Designing a nanobody against a bacterial HPt domain

A protein surface that mixes oily and charged side chains sets a binder two chemical tasks. Nonpolar groups must be covered by something of matching shape, while polar groups that give up their water need new partners. The target here, a bacterial HPt domain-containing protein, offers such a surface: a mostly helical site where leucine, valine, isoleucine and phenylalanine sit among acidic and basic residues.

Target sequence: MSNLAACDYSEAMQRVGGDFALLSQVLVIFLDEMPKMKVAIRKNAEEGNSRLLWNESHKMKGAAGHFGGAELVHILEQIEACAKKDDFPAVIGLLTSLTQAVERFKACVSQWQNTPGNTVIV

Starting nanobody sequence: QVQLQESGGGLVQAGESLRLSCAASGGTSSIYLMGWFRQAPGKEREFVASINRRGIPTYAMDFVKGRFTISRDNSKNTLYLQMNSLKPEDTAVYYCAATDHIGFRLREEDADYWGQGTQVTVSS

Predicted starting complex, target first:
């Protein structure tokens, strides 16, 4: 169904100017933070806090974009739009898609350690 | 709300050193990146250096050339900039800034919190 990339190594490397060490360090941080970001999105949707919901979704979207996570970006844009409309049930309905996109993102970036000369600390 | 306050600026002679400090207070546990910008009279504000929560720094290559070192003491919620071998061209107001956005370096457009600045003047 989706044509969107789960991650994009070439795009991510371009954004860091070829500095794989920096890329991998920030990737580790993002992977560690993702569970907390997902929990915060669910919590703010359940509590009806549209400002915090939008803020958390926006932060996660920006982080995913650094690694070429177009699929994550797309789902988080939908969540942002729902937050602006106070459509919290729609956000709750998107959380399964968000979780699936997170798993595809993790699988995608895990392959970056197979690039010659690279090491990803997970 | 996160609040940032710079200190350590002043007037120095070319070749001397200064250490700038930036004390952070408020909900600082969410801060991912902290950094320094500077603005010379009549110029745009420019990036100097930033450091992430894991202590990984990023520097503006063209301006600092190994003379500046950024560091962060998470136990004191304080950011530092050690400036060595100062030149008249380093004369500027230096600003501390911070964000809770994940990224590779602190970008000006991503900075959520700003200090009021501290003047550094380097005389020849």
């Amino acid at each position: 169904m989706s044509n969107l990339a789960a991650c994009d190594y070439s795009e991510a490397m371009q954004r860091v100017g070829g500095d794989f060490a920096l890329l991998s360090q920030v990737l580790v941080i993002f992977l560690d933070e993702m569970p907390k970001m997902k929990v915060a999105i669910r919590k703010n949707a359940e509590e009806g806090n549209s400002r915090l919901l939008w803020n958390e979704s926006h932060k996660m979207k920006g982080a995913a974009g650094h690694f070429g996570g177009a699929e994550l970006v797309h789902i988080l844009e939908q969540i942002e739009a729902c937050a602006k409309k106070d459509d919290f049930p729609a956000v709750i309905g998107l959380l399964t898609s968000l979780t699936q996109a997170v798993e595809r993102f993790k699988a995608c970036v895990s392959q970056w350690q197979n690039t010659p000369g690279n090491t990803v600390i997970v | 709300q996160v609040q940032l306050q710079e200190s350590g600026g002043g007037l120095v002679q070319a070749g001397e050193s200064l250490r700038l400090s930036c004390a952070a207070s408020g909900g600082t546990s969410s801060i991912y990146l902290m950094g320094w910008f500077r603005q010379a009279p009549g110029k745009e504000r420019e990036f100097v250096a930033s450091i992430n929560r894991r202590g990984i720094p990023t520097y503006a290559m063209d301006f600092v050339k190994g003379r500046f070192t950024i560091s962060r003491d998470n136990s004191k919620n304080t950011l530092y900039l050690q400036m060595n071998s100062l030149k008249p061209e380093d004369t500027a107001v230096y600003y501390c800034a911070a964000t809770d956005h994940i990224g590779f370096r602190l970008r000006e457009e991503d900075a959520d919190y700003w200090g009021q600045g501290t003047q550094v003047t380097v005389s020849s």

Residues are numbered sequentially along each chain, without an antibody numbering scheme. All structures and binding outcomes here come from computation, and none is measured.

The nanobody starts with all three of its binding loops on the target: Y32 from CDR1; R53, R54 and I56 from CDR2; and D100, H101, I102 and F104 from CDR3. Each trial makes one mutation in the working design, meaning the best design so far, and is compared with it.

Trial 1. I to V at position 102, in CDR3, is predicted to reduce affinity sharply. The binder's I102 lies against target I29, F30, E33 and A63, and its backbone forms a hydrogen bond with target H66. With valine, no reliable bound structure emerges, so there are no new contacts to inspect. Valine is only one carbon smaller, which suggests that this spot needs to be filled closely.

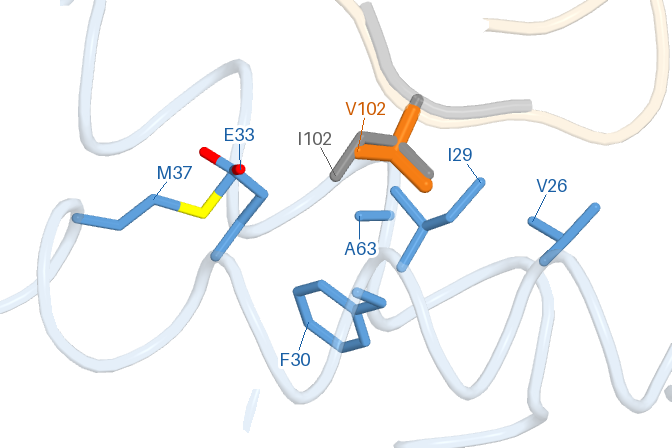
I to V at position 102 near target I29, F30, E33 and A63, with the old side chain in gray, the new one in orange and target residues in blue. The close-ups each come from a single predicted structure, whose polar contacts are dashed; the text follows the consensus of the predictions, so the two can differ.

Trial 2. The model estimates that G to N at position 103 boosts binding. This CDR3 glycine only grazes target V26 and H66. Asparagine supplies a side chain that rests against H66 and hydrogen bonds to it. A small amide suits a histidine ring, which can donate or accept a hydrogen bond, and this pairing plausibly explains the gain. N103 joins the working design.

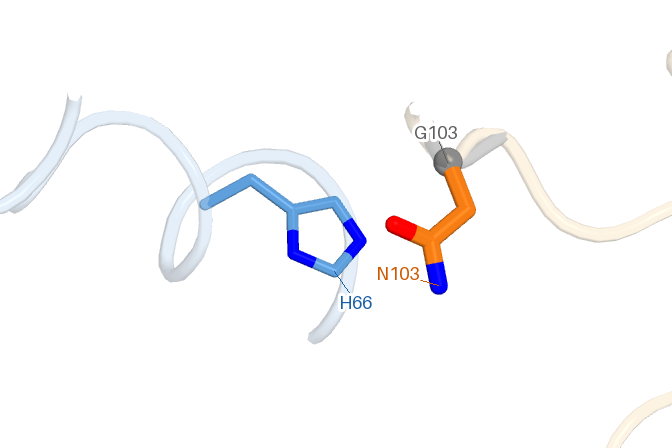
G to N at position 103, beside target H66.

Trial 3. The variant with R to K at position 53, in CDR2, is expected to perform on par with the working design. Arginine forms a salt bridge with target E33, while sitting near the like charge of target K36. Lysine keeps the salt bridge without that close approach. Either positive group seems to satisfy E33, and R53 stays.

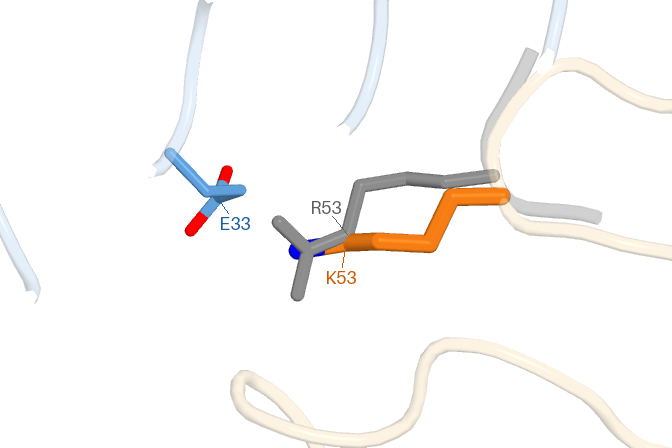
R to K at position 53, with target E33.

Trial 4. With F to K at position 104, computed binding is judged far worse. This CDR3 phenylalanine nestles among target V16, L22, L23, V26, H66 and F67, and the lysine variant cannot be placed on the target with confidence. Burying a charge in such nonpolar surroundings costs hydration with little in return, which, along with the loss of the ring, is the likely cause.

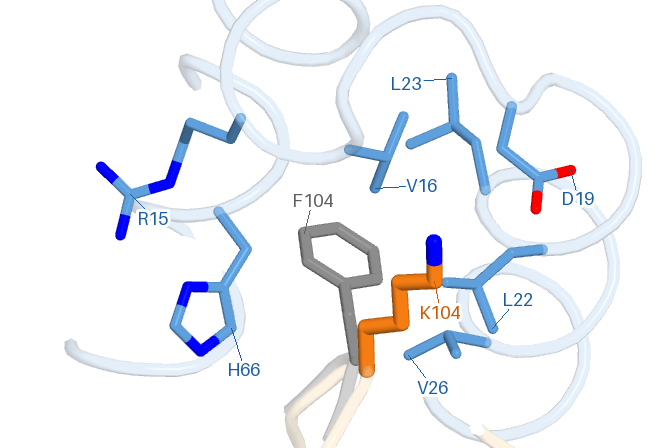
F to K at position 104, laid onto the earlier design's pose among target V16, L22, L23, V26 and H66.

Trial 5. For R to K at position 105, predicted binding persists essentially unchanged. Neither side chain keeps a lasting contact with the target, although the position directly follows F104 in CDR3. A swap that conserves charge and touches nothing has little to alter. The working design retains R105.

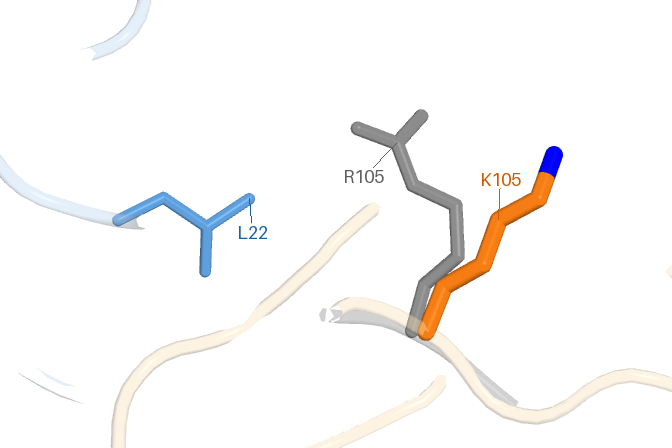
R to K at position 105, shown with target L22.

Trial 6. The forecast for I to Y at position 56 is improved binding. In CDR2, isoleucine contacts only target Q25. Tyrosine keeps that contact, extends to target A21 and L22, and forms a hydrogen bond with target D19. A nonpolar ring ending in a hydroxyl appears well matched to a patch where oily side chains border a carboxylate. Y56 is carried forward alongside N103.

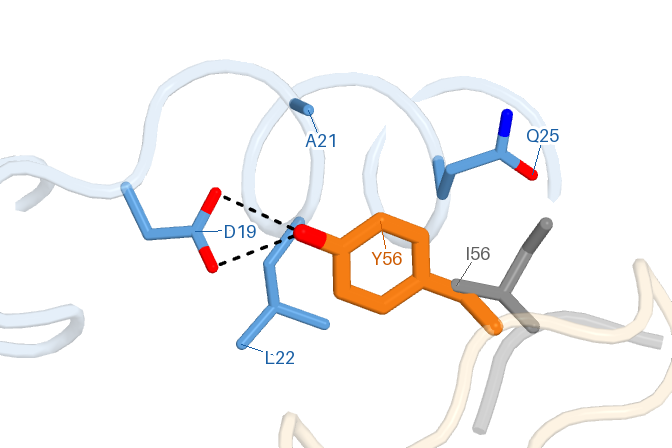
I to Y at position 56, with target D19, A21, L22 and Q25.

Trial 7. F to V at position 104 is predicted to reduce affinity. Valine still touches target V16, L22 and V26, but loses the contacts that phenylalanine makes with L23, H66 and F67. The setback is milder than with lysine. Together the two mutations suggest that nonpolar character helps here, but that the side chain must also be big enough to span the pocket.

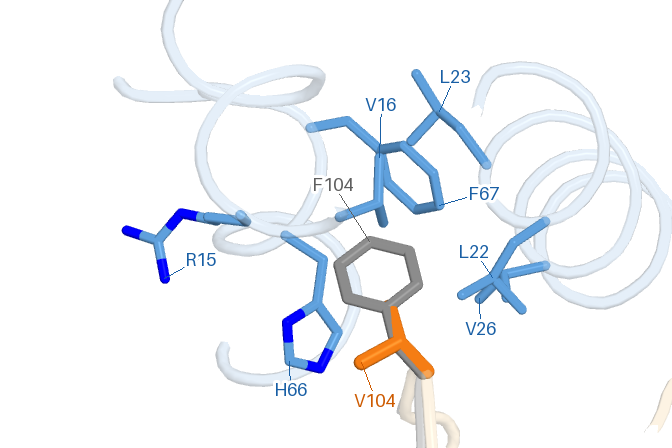
F to V at position 104, among target V16, L22, L23, V26, H66 and F67.

Trial 8. By the model's estimate, N to K at position 52 greatly diminishes binding. The binder's N52, in CDR2, rests against target I29, whereas the lysine variant yields no trustworthy complex. A longer, charged side chain may be hard to accommodate beside that hydrophobic residue, though one mutation cannot separate size from charge. N52 remains.

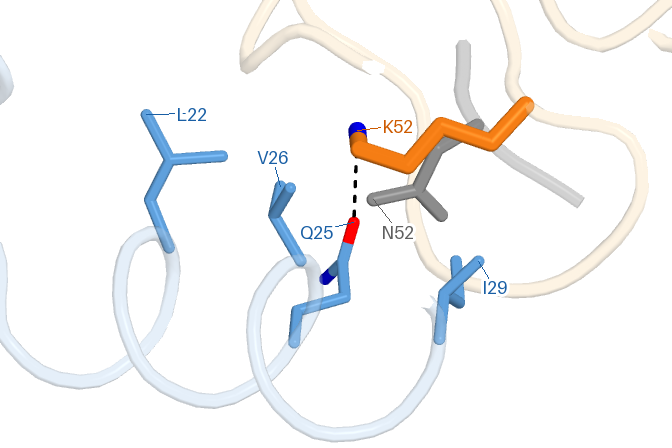
N to K at position 52, near target L22, Q25, V26 and I29.

Trial 9. The variant with F to W at position 104 is expected to do about as well as the working design. Tryptophan reproduces the contacts with target V16, L22, L23, V26, H66 and F67, and also reaches R15. The pocket apparently accepts either aromatic ring, but the extra bulk brings no evident reward, so F104 is kept.

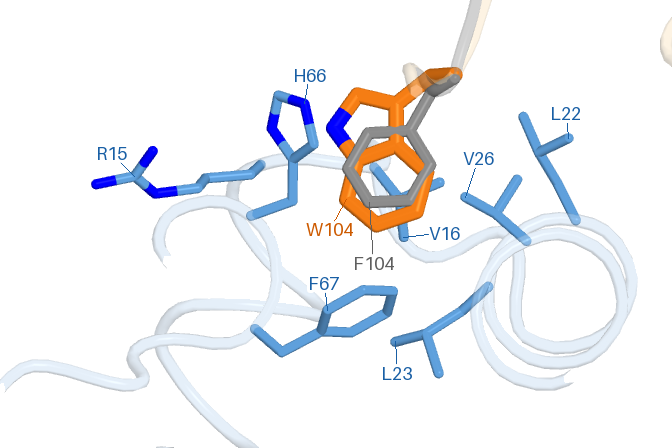
F to W at position 104, among target R15, V16, L22, L23, V26, H66 and F67.

Trial 10. For I to Y at position 102, computed binding is judged much poorer. Tyrosine keeps the backbone hydrogen bond to target H66 and the contacts with I29, E33 and A63, but gives up F30 while reaching M37 and K59. Elsewhere, the binder's F104 gains target R15, its Y32 loses both packing and a hydrogen bond with E33, and its N52 leaves I29. The ring is probably too large for this spot and unsettles the neighboring loops.

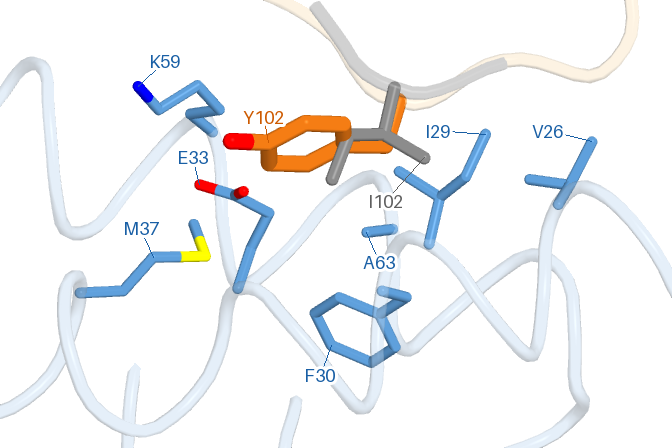
I to Y at position 102, with target I29, F30, E33, M37, K59 and A63.

Trial 11. With R to N at position 53, binding probably deteriorates in the modelled complex. In the current working design, arginine lies along target I29 and pairs with E33. The shorter, neutral asparagine loses the salt bridge and only brushes I29. Nearby, the binder's R54 gains a salt bridge with target D32 but loses its hydrogen bond to Q25 and its contact with V28, and Y56 loses its hydrogen bond to D19. A long, positive side chain at 53 may therefore help position the rest of CDR2.

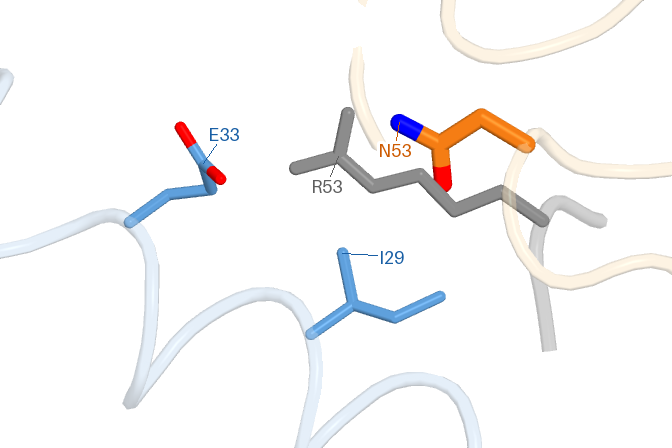
R to N at position 53, with target I29 and E33.

Trial 12. The prediction for R to K at position 53, now tried with Y56 present, is that binding is largely unaffected. Like arginine, lysine lays its carbon chain against target I29 and its charge against E33. Set beside the asparagine result, this suggests that reach and positive charge matter more than arginine's particular head group. R53 is retained.

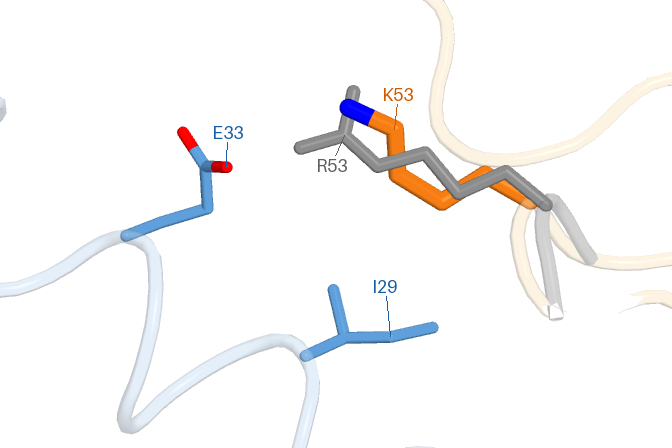
R to K at position 53 in the design carrying Y56, with target I29 and E33.

Trial 13. Y to N at position 32, in CDR1, is predicted to preserve affinity. Tyrosine contacts target I29 and E33 and hydrogen bonds to the latter, while asparagine makes only glancing contact with I29. Those interactions seem to contribute little on balance, perhaps because the binder's R53 already partners E33. Y32 stays in the working design.

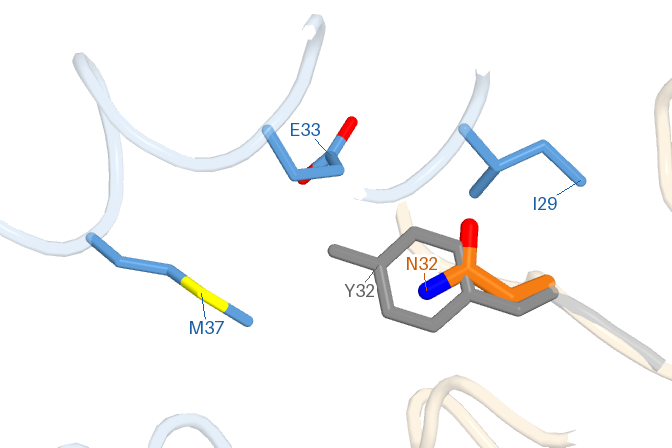
Y to N at position 32, near target I29, E33 and M37.

Trial 14. The model estimates that I to M at position 102 diminishes binding. Methionine keeps the contacts with target I29, F30, E33 and A63 and the backbone hydrogen bond to H66, and it adds V26. Next door, however, the binder's N103 loses its own hydrogen bond to H66. With valine, tyrosine and methionine all predicted to be inferior, the site appears to prefer isoleucine's particular combination of volume and branching.

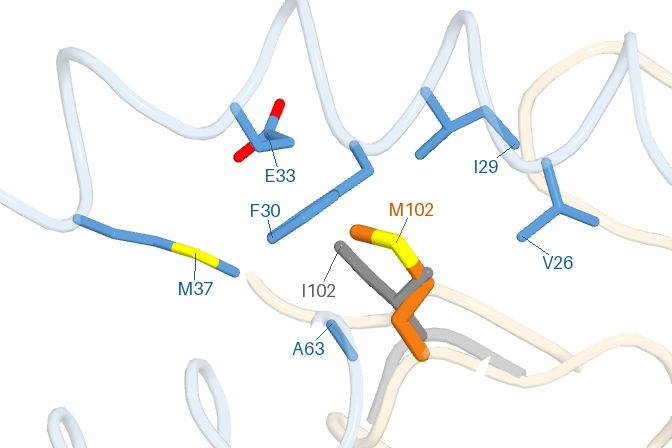
I to M at position 102, with target V26, I29, F30, E33 and A63.

Trial 15. The variant with D to K at position 100, in CDR3, is expected to perform much like the working design. Aspartate touches target K59 and forms a salt bridge with it, whereas lysine puts a second positive charge close by. The contacts do not explain why this reversal is tolerated, although flexible charged groups can be screened by water. D100 is kept.

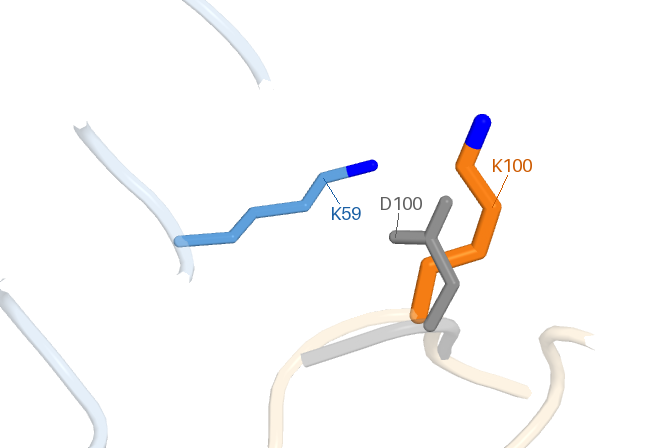
D to K at position 100, beside target K59.

Trial 16. With R to K at position 54, computed binding is judged worse. This CDR2 arginine hydrogen bonds to target Q25 and lies across Q25, V28 and I29. Lysine holds on to I29 alone. Since the charge is conserved, the loss probably reflects arginine's broad, flat guanidinium group, which can pack and donate hydrogen bonds at once. A swap that is neutral at position 53 is thus costly one residue along.

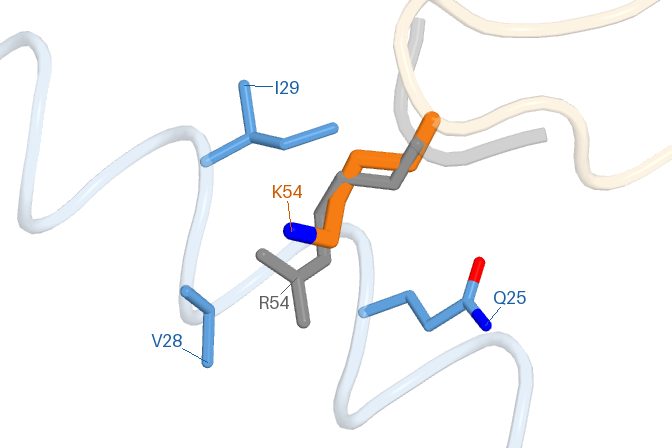
R to K at position 54, with target Q25, V28 and I29.

Trial 17. For Y to T at position 32, predicted binding improves. Threonine keeps the contact with target I29 but gives up tyrosine's packing and hydrogen bond with E33. The contacts alone do not account for a gain. Smaller size is unlikely to be the whole answer, since asparagine made no difference; threonine's branched shape may simply sit better against I29. T32 enters the working design.

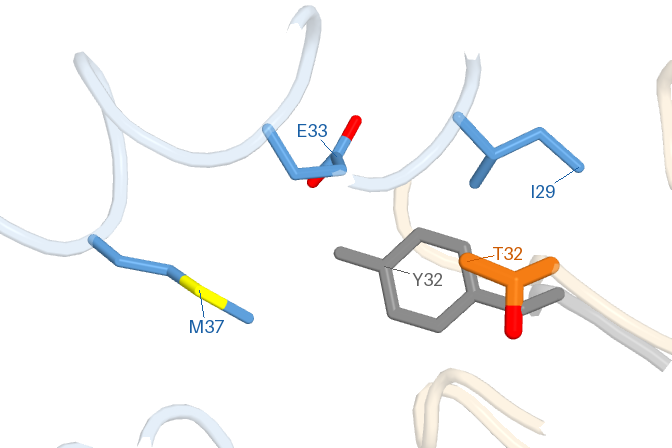
Y to T at position 32, near target I29, E33 and M37.

The best design overall carries three mutations: Y to T at position 32, I to Y at position 56 and G to N at position 103. It is predicted to bind far better than the starting nanobody, and its interface is modelled with confidence.

Final nanobody sequence: QVQLQESGGGLVQAGESLRLSCAASGGTSSITLMGWFRQAPGKEREFVASINRRGYPTYAMDFVKGRFTISRDNSKNTLYLQMNSLKPEDTAVYYCAATDHINFRLREEDADYWGQGTQVTVSS

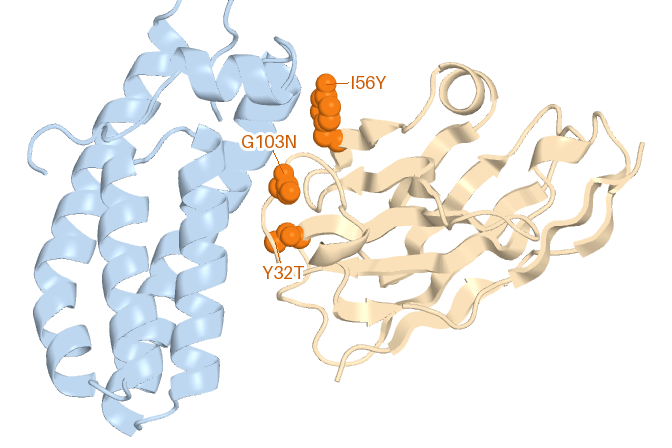
The whole final complex, with the target in pale blue, the binder in pale orange and the side chains that differ from the start as orange spheres.

What does this target want from a binder? The predictions favor a closely fitted nonpolar core from CDR3. Position 102 does best with isoleucine against target I29, F30 and A63. Position 104 calls for a large aromatic side chain, phenylalanine or tryptophan, in the pocket formed by target V16, L22, L23, V26, H66 and F67. Between them, asparagine at 103 gives target H66 a hydrogen-bonding partner.

Around that core, the predictions favor a long, positive side chain at 53 for target E33, arginine at 54 for target Q25 and V28, and tyrosine at 56 to cover target A21 and L22 while bonding to D19. Asparagine at 52 and threonine at 32 both rest on target I29. Positions 100 and 105 look more forgiving, though only lysine is tried at each.

The changes to avoid, on these predictions, are shrinking, enlarging or reshaping the isoleucine at 102, placing a small or charged side chain at 104, introducing lysine at 52 or 54, and putting a short, neutral residue at 53.